Side-chain recognition between an antibody Fv and the phosphocarrier protein HPr

The target is HPr from Bacillota, a small protein that relays phosphoryl groups during bacterial sugar uptake. The site spans several helices and adjoining loops, and is rich in both basic and acidic side chains.

Target sequence: MKKVRITLNRDEGLHARAASLFVKKASRYLSDIKIVKENNEYEAKSILGIMSLGAIQGDQITLVASGEDEEDAIYELSSFLQKNV

Starting antibody Fv: VH: QVQLVESGGGVVRPGRSLRLSCAASGFTISSYQMNWVRQAPGKGLEWVAYILGSSSYSHYRDSVKGRFTISRDDSKNTLYLQMNSLRTEDTAVYYCARDPERYSRRRSLKLIEPVWGLGTTVTVSS VL: DIVMTQSPLSLSVTPGEPASISCRSSQSLLDSDIGDPVDWYLQKPGHSPQLLIYLASRRASGVPDRFSGSGSGTEYTLKISRVEAEDVGVYYCMQDFDDSLTFGQGTKLEIK

Modelled complex:
């Protein structure tokens, strides 16, 4: 299991187009992937879960991956979040 | 062993509907992103729609939004494309394709190969 | 949608000679350290497409090493170091950067 805490620094949140792209990227990995915000867990591979996350600028979220490709999942998805959210 | 077989193509007039099926064997369809890709006679490849393997999320090219619906039935291991309000420009061979999976294990990339069917022909003409 | 523009659209090559096909995207496709999401496909006459190159530069399983891919950002190239008769068909680049997938127009390769 690998975790990384991310602070969202951009004006835009994880919504609509950014959410769909994030889910598409997460779905490429075999690992079980979750986002934790304010003690709630959201499935990273679920568009409904990610849309309901409500993540905005200044929020801290934790990306969690568990599986054989967990390190690479964390690397790519954290990079995506920092560039696009 | 891994195989995709499309069916349901035919000749129809504009405005009518067709439902394409894609039966998968050798793998579980709900574990992968699945695509429909079409090719008009003498023309290039054109992506139509995908459905994600981990959810029911789907996305469509603009020219088919509102007319086409991609879906799957996990109990039958089958992908569908419901095509309504067909137009002459929808005339094509329709391929079902399992998207390649490209993931890394300790920075050693692994490819799960794409799989394509042989296609089913849809002709829309008056 | 992201437009993928191939050049040339047709190519006639003497067997044993090199071939080069370019693909330009309408916007940057820079994505991750593992590669840009650009794939190359070959469609042989009467067949379904087959994957040659993924993530801009990586060969799919069973693809001969005379095929290579390169490029980043907006410019991508497929090279065949020595064309063989079995390489005849239409080559497509494809982007998987956006939520809509787009193919280039195709490049028809023929033997002189």

All structures and outcomes here come from computation, not experiment. Binder residues carry the prefix H: (heavy chain) or L: (light chain), target residues carry none, and numbering is sequential along each chain. Each mutant is made from the running best, initially the starting design, and an edit is carried forward only where stated.

The edit L:Asp33→Met replaces a CDR-L1 residue that lies against Tyr75 and hydrogen-bonds to it. Computed scoring places the mutant level with the running best. Methionine rests along Tyr75, Glu76 and Ser79, and this broader contact may offset the lost hydrogen bond.

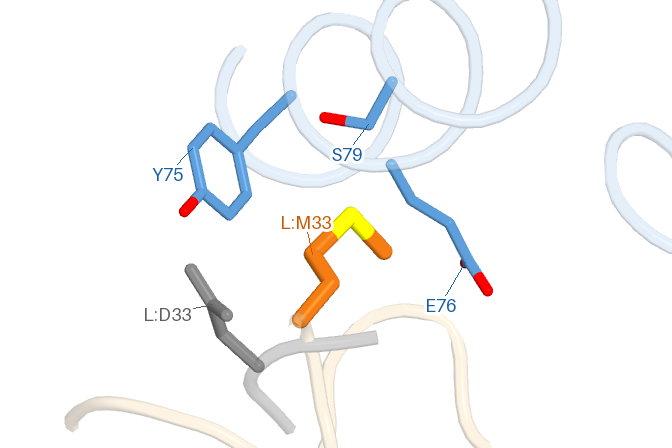
L:Asp33→Met beside Tyr75, Glu76 and Ser79, with the old side chain gray, the new one orange and target residues blue. These views use one predicted model apiece and draw its polar contacts as dashes; the text follows the consensus of the predictions, so the two can differ.

In CDR-H2, H:Ser54→Asp alters a serine that only grazes Ser27 and Lys45. With this edit, the binder is expected to bind just as before. The aspartate finds no steady partner, so its charge apparently goes unused, although elsewhere L:Ser32 gains a hydrogen bond to Glu76.

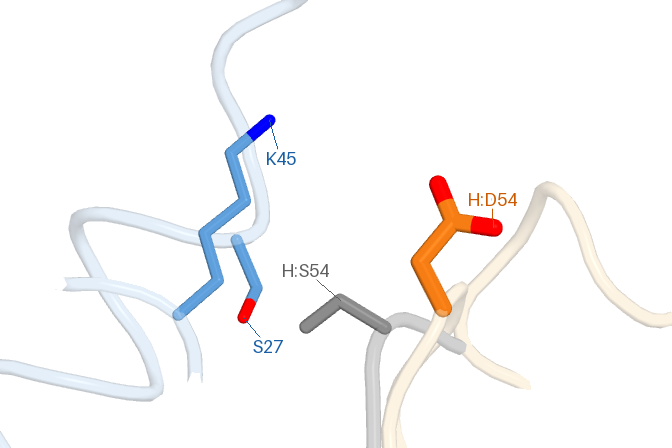
H:Ser54→Asp with target residues Ser27 and Lys45.

L:Asp98→Phe exchanges a CDR-L3 acid, salt-bridged to Arg17, for an aromatic ring. In predicted binding, this is a step backward from the running best. The mutant cannot be placed reliably on the target, but phenylalanine has no charge to offer Arg17, which is a plausible cause.

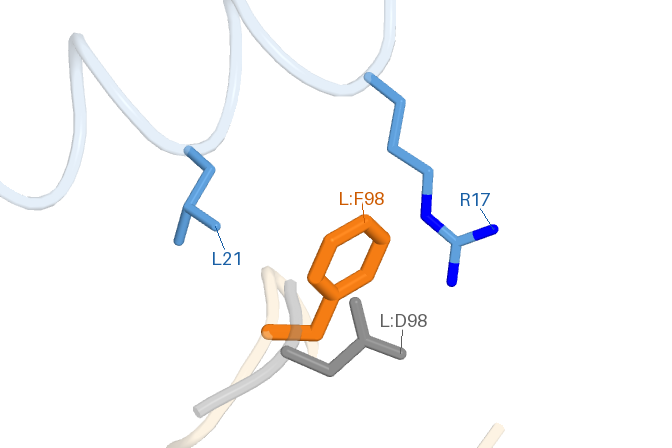
L:Asp98→Phe with target residues Arg17 and Leu21.

L:Asp31→Glu lengthens a CDR-L1 residue that forms a salt bridge with Lys25 and a backbone hydrogen bond with Lys83, close to the like-charged Glu76. The edit should leave modelled binding no different. Glutamate loses the Lys83 bond but still pairs with Lys25 and sits near Glu76, so the balance of charges seems preserved.

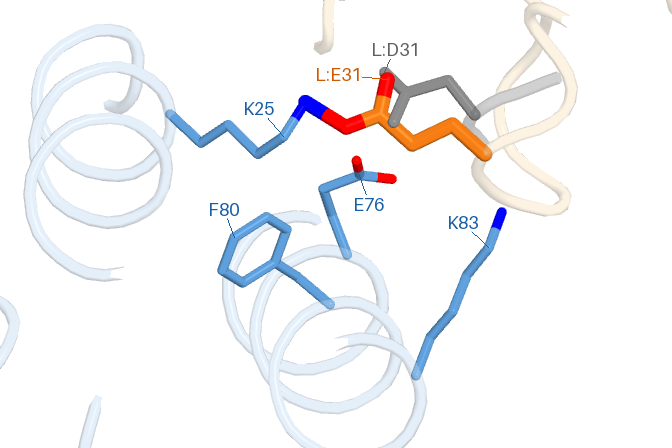
L:Asp31→Glu among Lys25, Glu76, Phe80 and Lys83.

L:Asp96→Gln neutralizes a CDR-L3 residue that forms salt bridges with Lys24 and Arg28. It has no appreciable effect on predicted binding. Glutamate hydrogen-bonds to Arg28, which suggests that a neutral polar contact can suffice here.

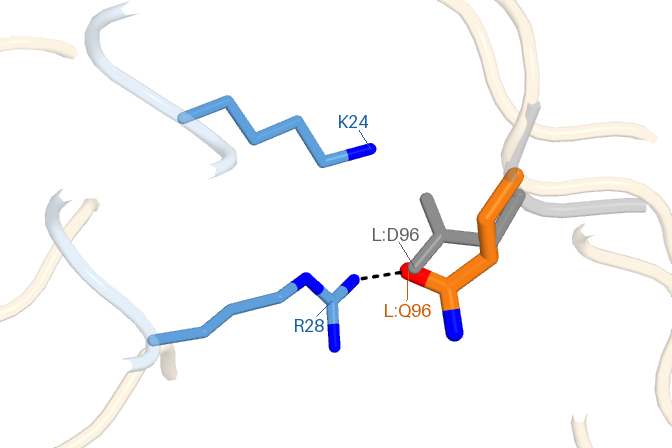
L:Asp96→Gln with target residues Lys24 and Arg28.

In the same loop, L:Asp99→Val replaces an acid in glancing contact with Arg17, Ser20, Leu21 and Lys24. The calculation ranks this mutant above the running best, and the edit is carried forward. Valine settles against Ser20 and Leu21, while H:Tyr57 gains a hydrogen bond to Ser20. A compact nonpolar group probably suits the leucine surface better than a carboxylate, which is costly to strip of water when it has no firm partner.

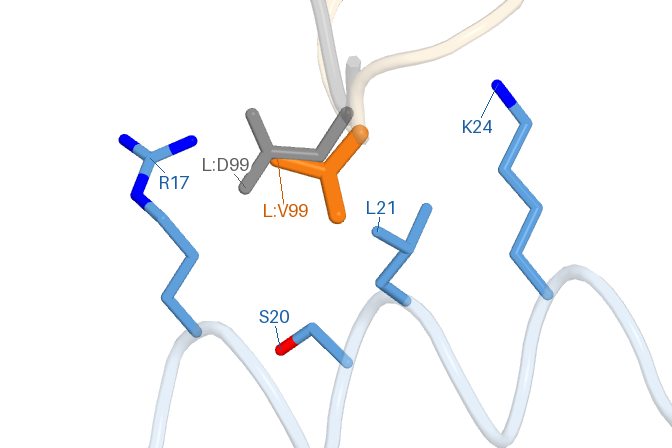
L:Asp99→Val among Arg17, Ser20, Leu21 and Lys24.

L:Asp31→Ile puts a branched hydrocarbon in place of the acid that pairs with Lys25, near Glu76 and Lys83. The binder is now predicted to bind less avidly. No trustworthy pose emerges, so the new contacts are unknown. Since glutamate is tolerated here, the attraction to Lys25 may matter more than the repulsion from Glu76.

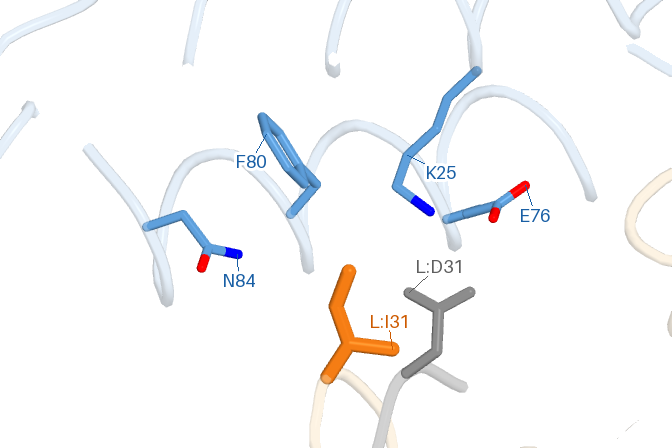
L:Asp31→Ile among Lys25, Glu76, Phe80 and Asn84.

L:Asp98→Tyr changes the partner of Arg17, which in the running best also makes a backbone hydrogen bond with Lys24. For computed binding, this is a large step backward. The pose is uncertain, as with phenylalanine, and a hydroxyl on a bulky ring appears to be no substitute for a carboxylate.

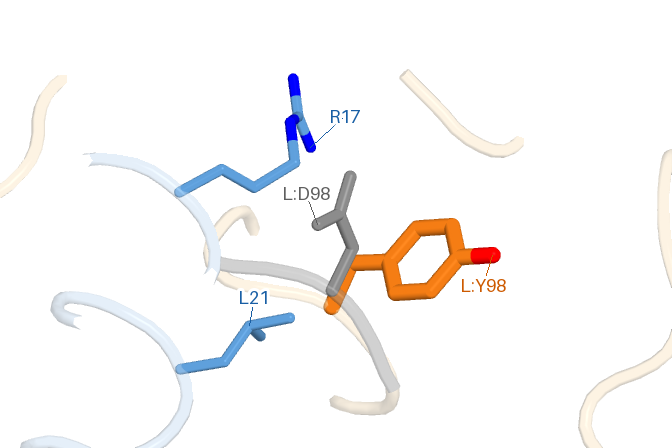
L:Asp98→Tyr with target residues Arg17 and Leu21.

L:Asp33→Asn makes an amide of an acid that, in the current model, only brushes Tyr75. Binding is expected to be no different. Asparagine leans on Tyr75 and hydrogen-bonds to Ser79. Taken with the methionine result, this suggests that the position does not depend on its charge.

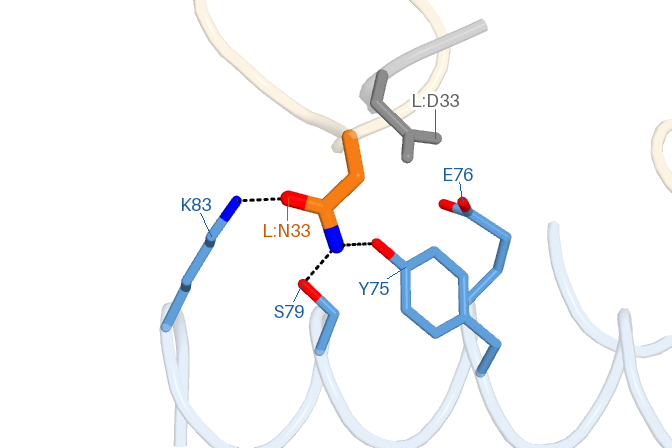
L:Asp33→Asn among Tyr75, Glu76, Ser79 and Lys83.

In CDR-H3, H:Glu101→His replaces a residue with no lasting target contact. The edit improves predicted binding and joins the running best. Histidine lies against Arg28. Its flat ring can offer an arginine a broad contact surface, which may explain the gain over a glutamate that, despite its complementary charge, stays unengaged.

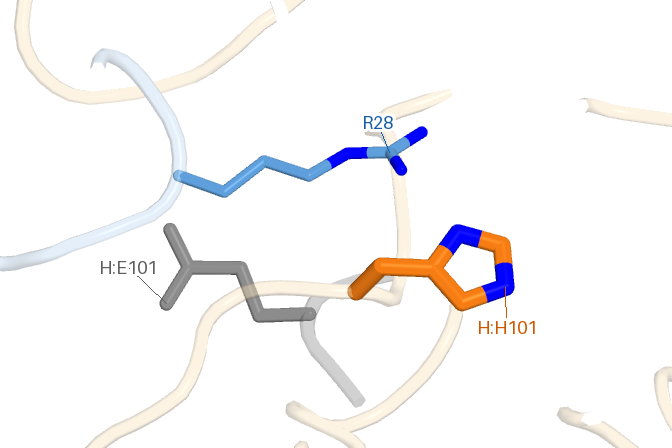
H:Glu101→His with target residue Arg28.

H:Ser55→Asp alters a CDR-H2 serine that has no steady hold on the target. Scoring of the model puts it on a par with the running best. Aspartate hydrogen-bonds to the Ile47 backbone, H:Ser54 meets Lys45, and backbone hydrogen bonds link L:Asp31 to Asn84 and L:Asp33 to Ser79. These gains may be cancelled as H:Arg102 leaves Leu30 and L:Asp33 loses a hydrogen bond to Tyr75 present in the running best.

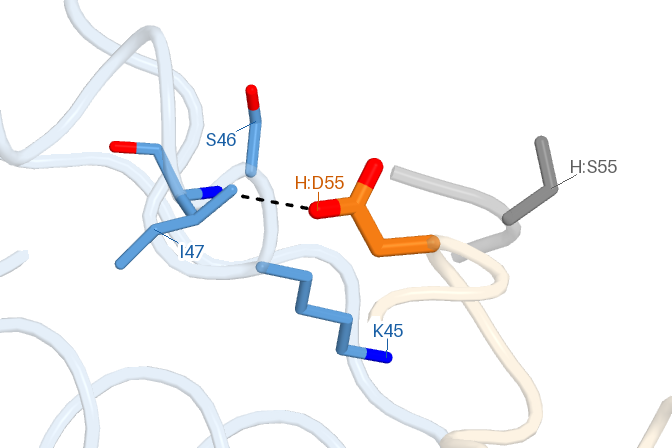
H:Ser55→Asp beside Lys45, Ser46 and Ile47.

L:Ala60→Leu enlarges a CDR-L2 residue that makes no consistent target contact. The mutant is predicted to bind just as before. Leucine does not engage HPr either, presumably because the position is too distant.

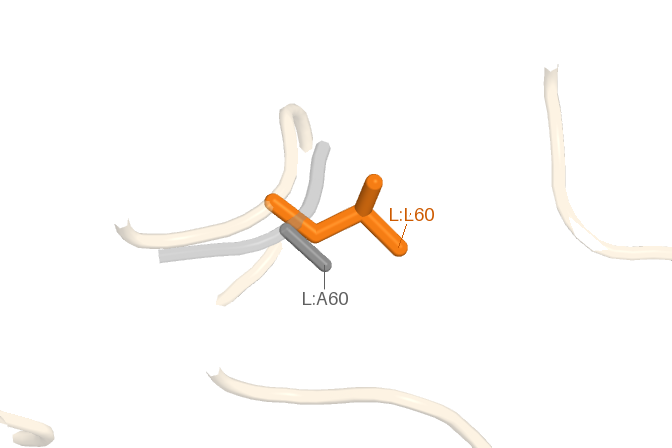
L:Ala60→Leu, with no target residue near enough to draw.

H:Arg102→Tyr replaces a CDR-H3 arginine that rests on Leu30. In modelled binding, it is a setback relative to the running best. Tyrosine lies against Arg28 instead, and H:His101 and L:Asp96 gain backbone-mediated hydrogen bonds with that residue. However, H:Asp99 loses its salt bridge to Arg28 and H:Leu52 parts from Ser27, so the ring may displace better contacts than it creates.

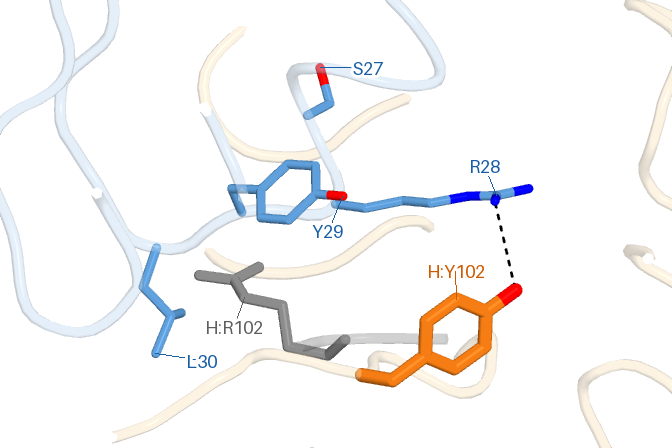
H:Arg102→Tyr among Ser27, Arg28, Tyr29 and Leu30.

L:Asp98→Leu swaps the acid that contacts Arg17 and Lys24 for a nonpolar residue of similar shape. This edit is expected to make binding weaker. The backbone hydrogen bond with Lys24 survives while the Arg17 salt bridge disappears, pointing to lost charge, and not merely aromatic bulk, as the difficulty at this position.

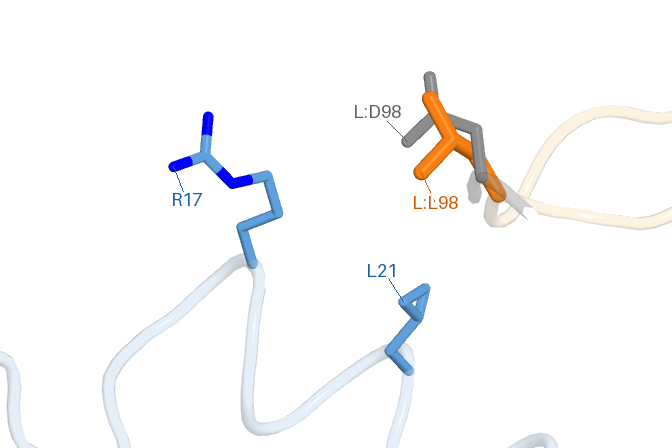
L:Asp98→Leu with target residues Arg17 and Leu21.

L:Asp98→Glu extends the same partner of Arg17 by a methylene group. Predicted binding is essentially unchanged. Glutamate lies along Arg17 and keeps the salt bridge, though not the Lys24 bond. Across the variants tried here, negative charge seems to count for more than exact length.

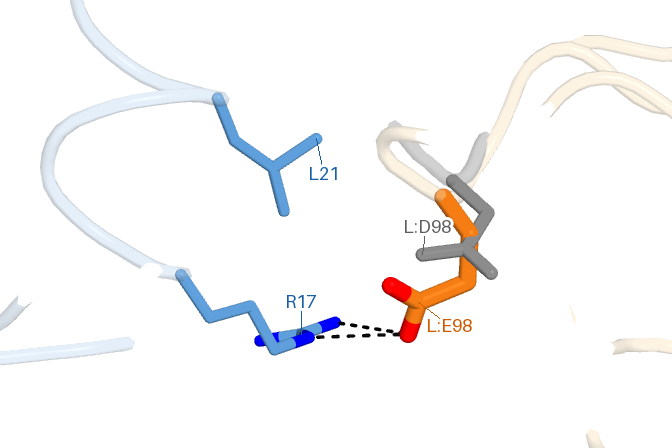
L:Asp98→Glu with target residues Arg17 and Leu21.

H:Ser54→Trp places a large aromatic group where serine now just skims Lys45. Computed scoring places it above the running best, and the edit is kept. Tryptophan spreads over Ser27, Leu30 and Lys45 and hydrogen-bonds to the Ser27 backbone. Elsewhere, H:Leu109 meets Glu68 and Asp69, and L:Asp31 gains a backbone hydrogen bond with Asn84, while the bonds from L:Asp33 to Tyr75 and from L:Asp98 to Lys24 lapse. The indole probably covers surface that neither serine nor aspartate can reach.

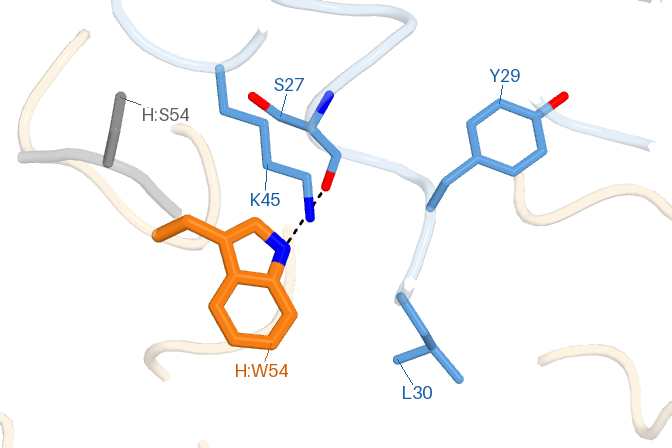
H:Ser54→Trp among Ser27, Tyr29, Leu30 and Lys45.

H:Leu109→Asn substitutes a polar amide for the CDR-H3 leucine lying against Glu68 and Asp69. With it, the binder is predicted to hold the target less avidly. Asparagine keeps no stable contact. Even acidic residues have hydrocarbon portions, which leucine may cover while an amide prefers water.

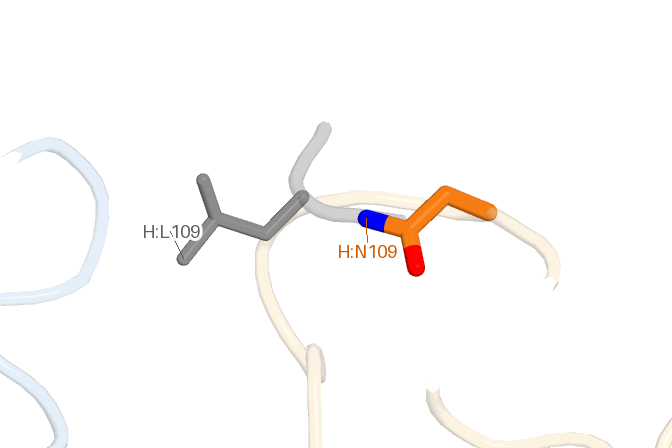
H:Leu109→Asn, with the old binder laid onto the new pose and no target residue near enough to draw.

H:Ser55→Arg introduces a long basic side chain where serine now lightly touches Lys45. For predicted binding, this is neither a gain nor a loss. Arginine forms a salt bridge with Glu43 and runs along Lys45 and Ser46, while H:Leu109 loses Asp69. The new contacts may only just repay that loss and the cost of ordering a flexible side chain.

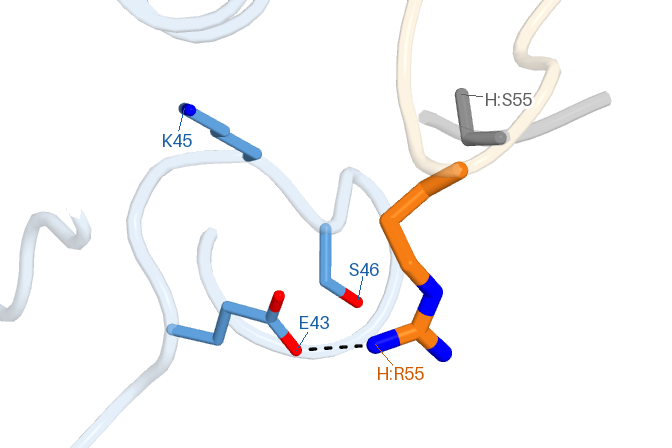
H:Ser55→Arg beside Glu43, Lys45 and Ser46.

The best design overall is L:Asp99→Val + H:Glu101→His + H:Ser54→Trp. It ranks far above the start in predicted binding, and its interface is modelled with confidence.

Final sequence: VH: QVQLVESGGGVVRPGRSLRLSCAASGFTISSYQMNWVRQAPGKGLEWVAYILGWSSYSHYRDSVKGRFTISRDDSKNTLYLQMNSLRTEDTAVYYCARDPHRYSRRRSLKLIEPVWGLGTTVTVSS VL: DIVMTQSPLSLSVTPGEPASISCRSSQSLLDSDIGDPVDWYLQKPGHSPQLLIYLASRRASGVPDRFSGSGSGTEYTLKISRVEAEDVGVYYCMQDFDVSLTFGQGTKLEIK

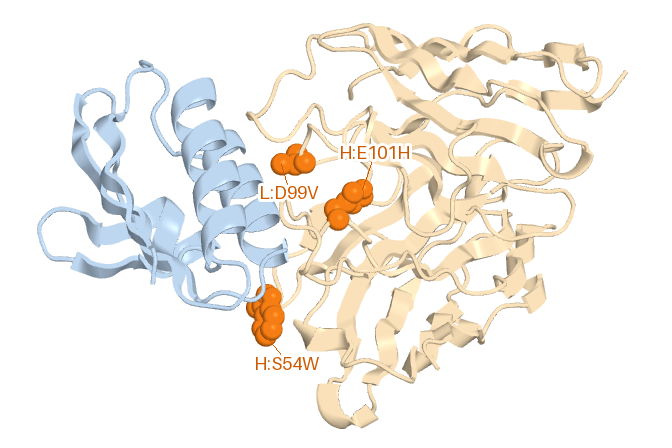
The whole final complex, with the target pale blue, the binder pale orange and the side chains that differ from the start as orange spheres.

Against this face of HPr, the predictions favor acids with definite partners: aspartate or glutamate at L:98 for Arg17 and at L:31 for Lys25. They also favor close-fitting side chains in place of loosely engaged polar ones, namely a small hydrophobe at L:99 against Leu21, histidine at H:101 against Arg28, and tryptophan at H:54 across Ser27, Leu30 and Lys45. H:Arg102 on Leu30 and H:Leu109 on Glu68 and Asp69 are worth retaining. Several unedited residues support these in the model: H:Tyr50, H:Leu52 and H:Tyr57 line the helix from Ser20 to Ser27, H:Asp99 pairs with Arg28, and H:Ser104, H:Arg105 and H:Arg106 engage the acidic stretch around Glu71 and Asp72.

Positions L:33, L:96, H:55 and L:60 tolerate the substitutions tried without predicted gain, so an added contact alone is no assurance of progress. The predictions disfavor nonpolar or aromatic residues at L:98, tyrosine above all, along with isoleucine at L:31, tyrosine at H:102 and asparagine at H:109.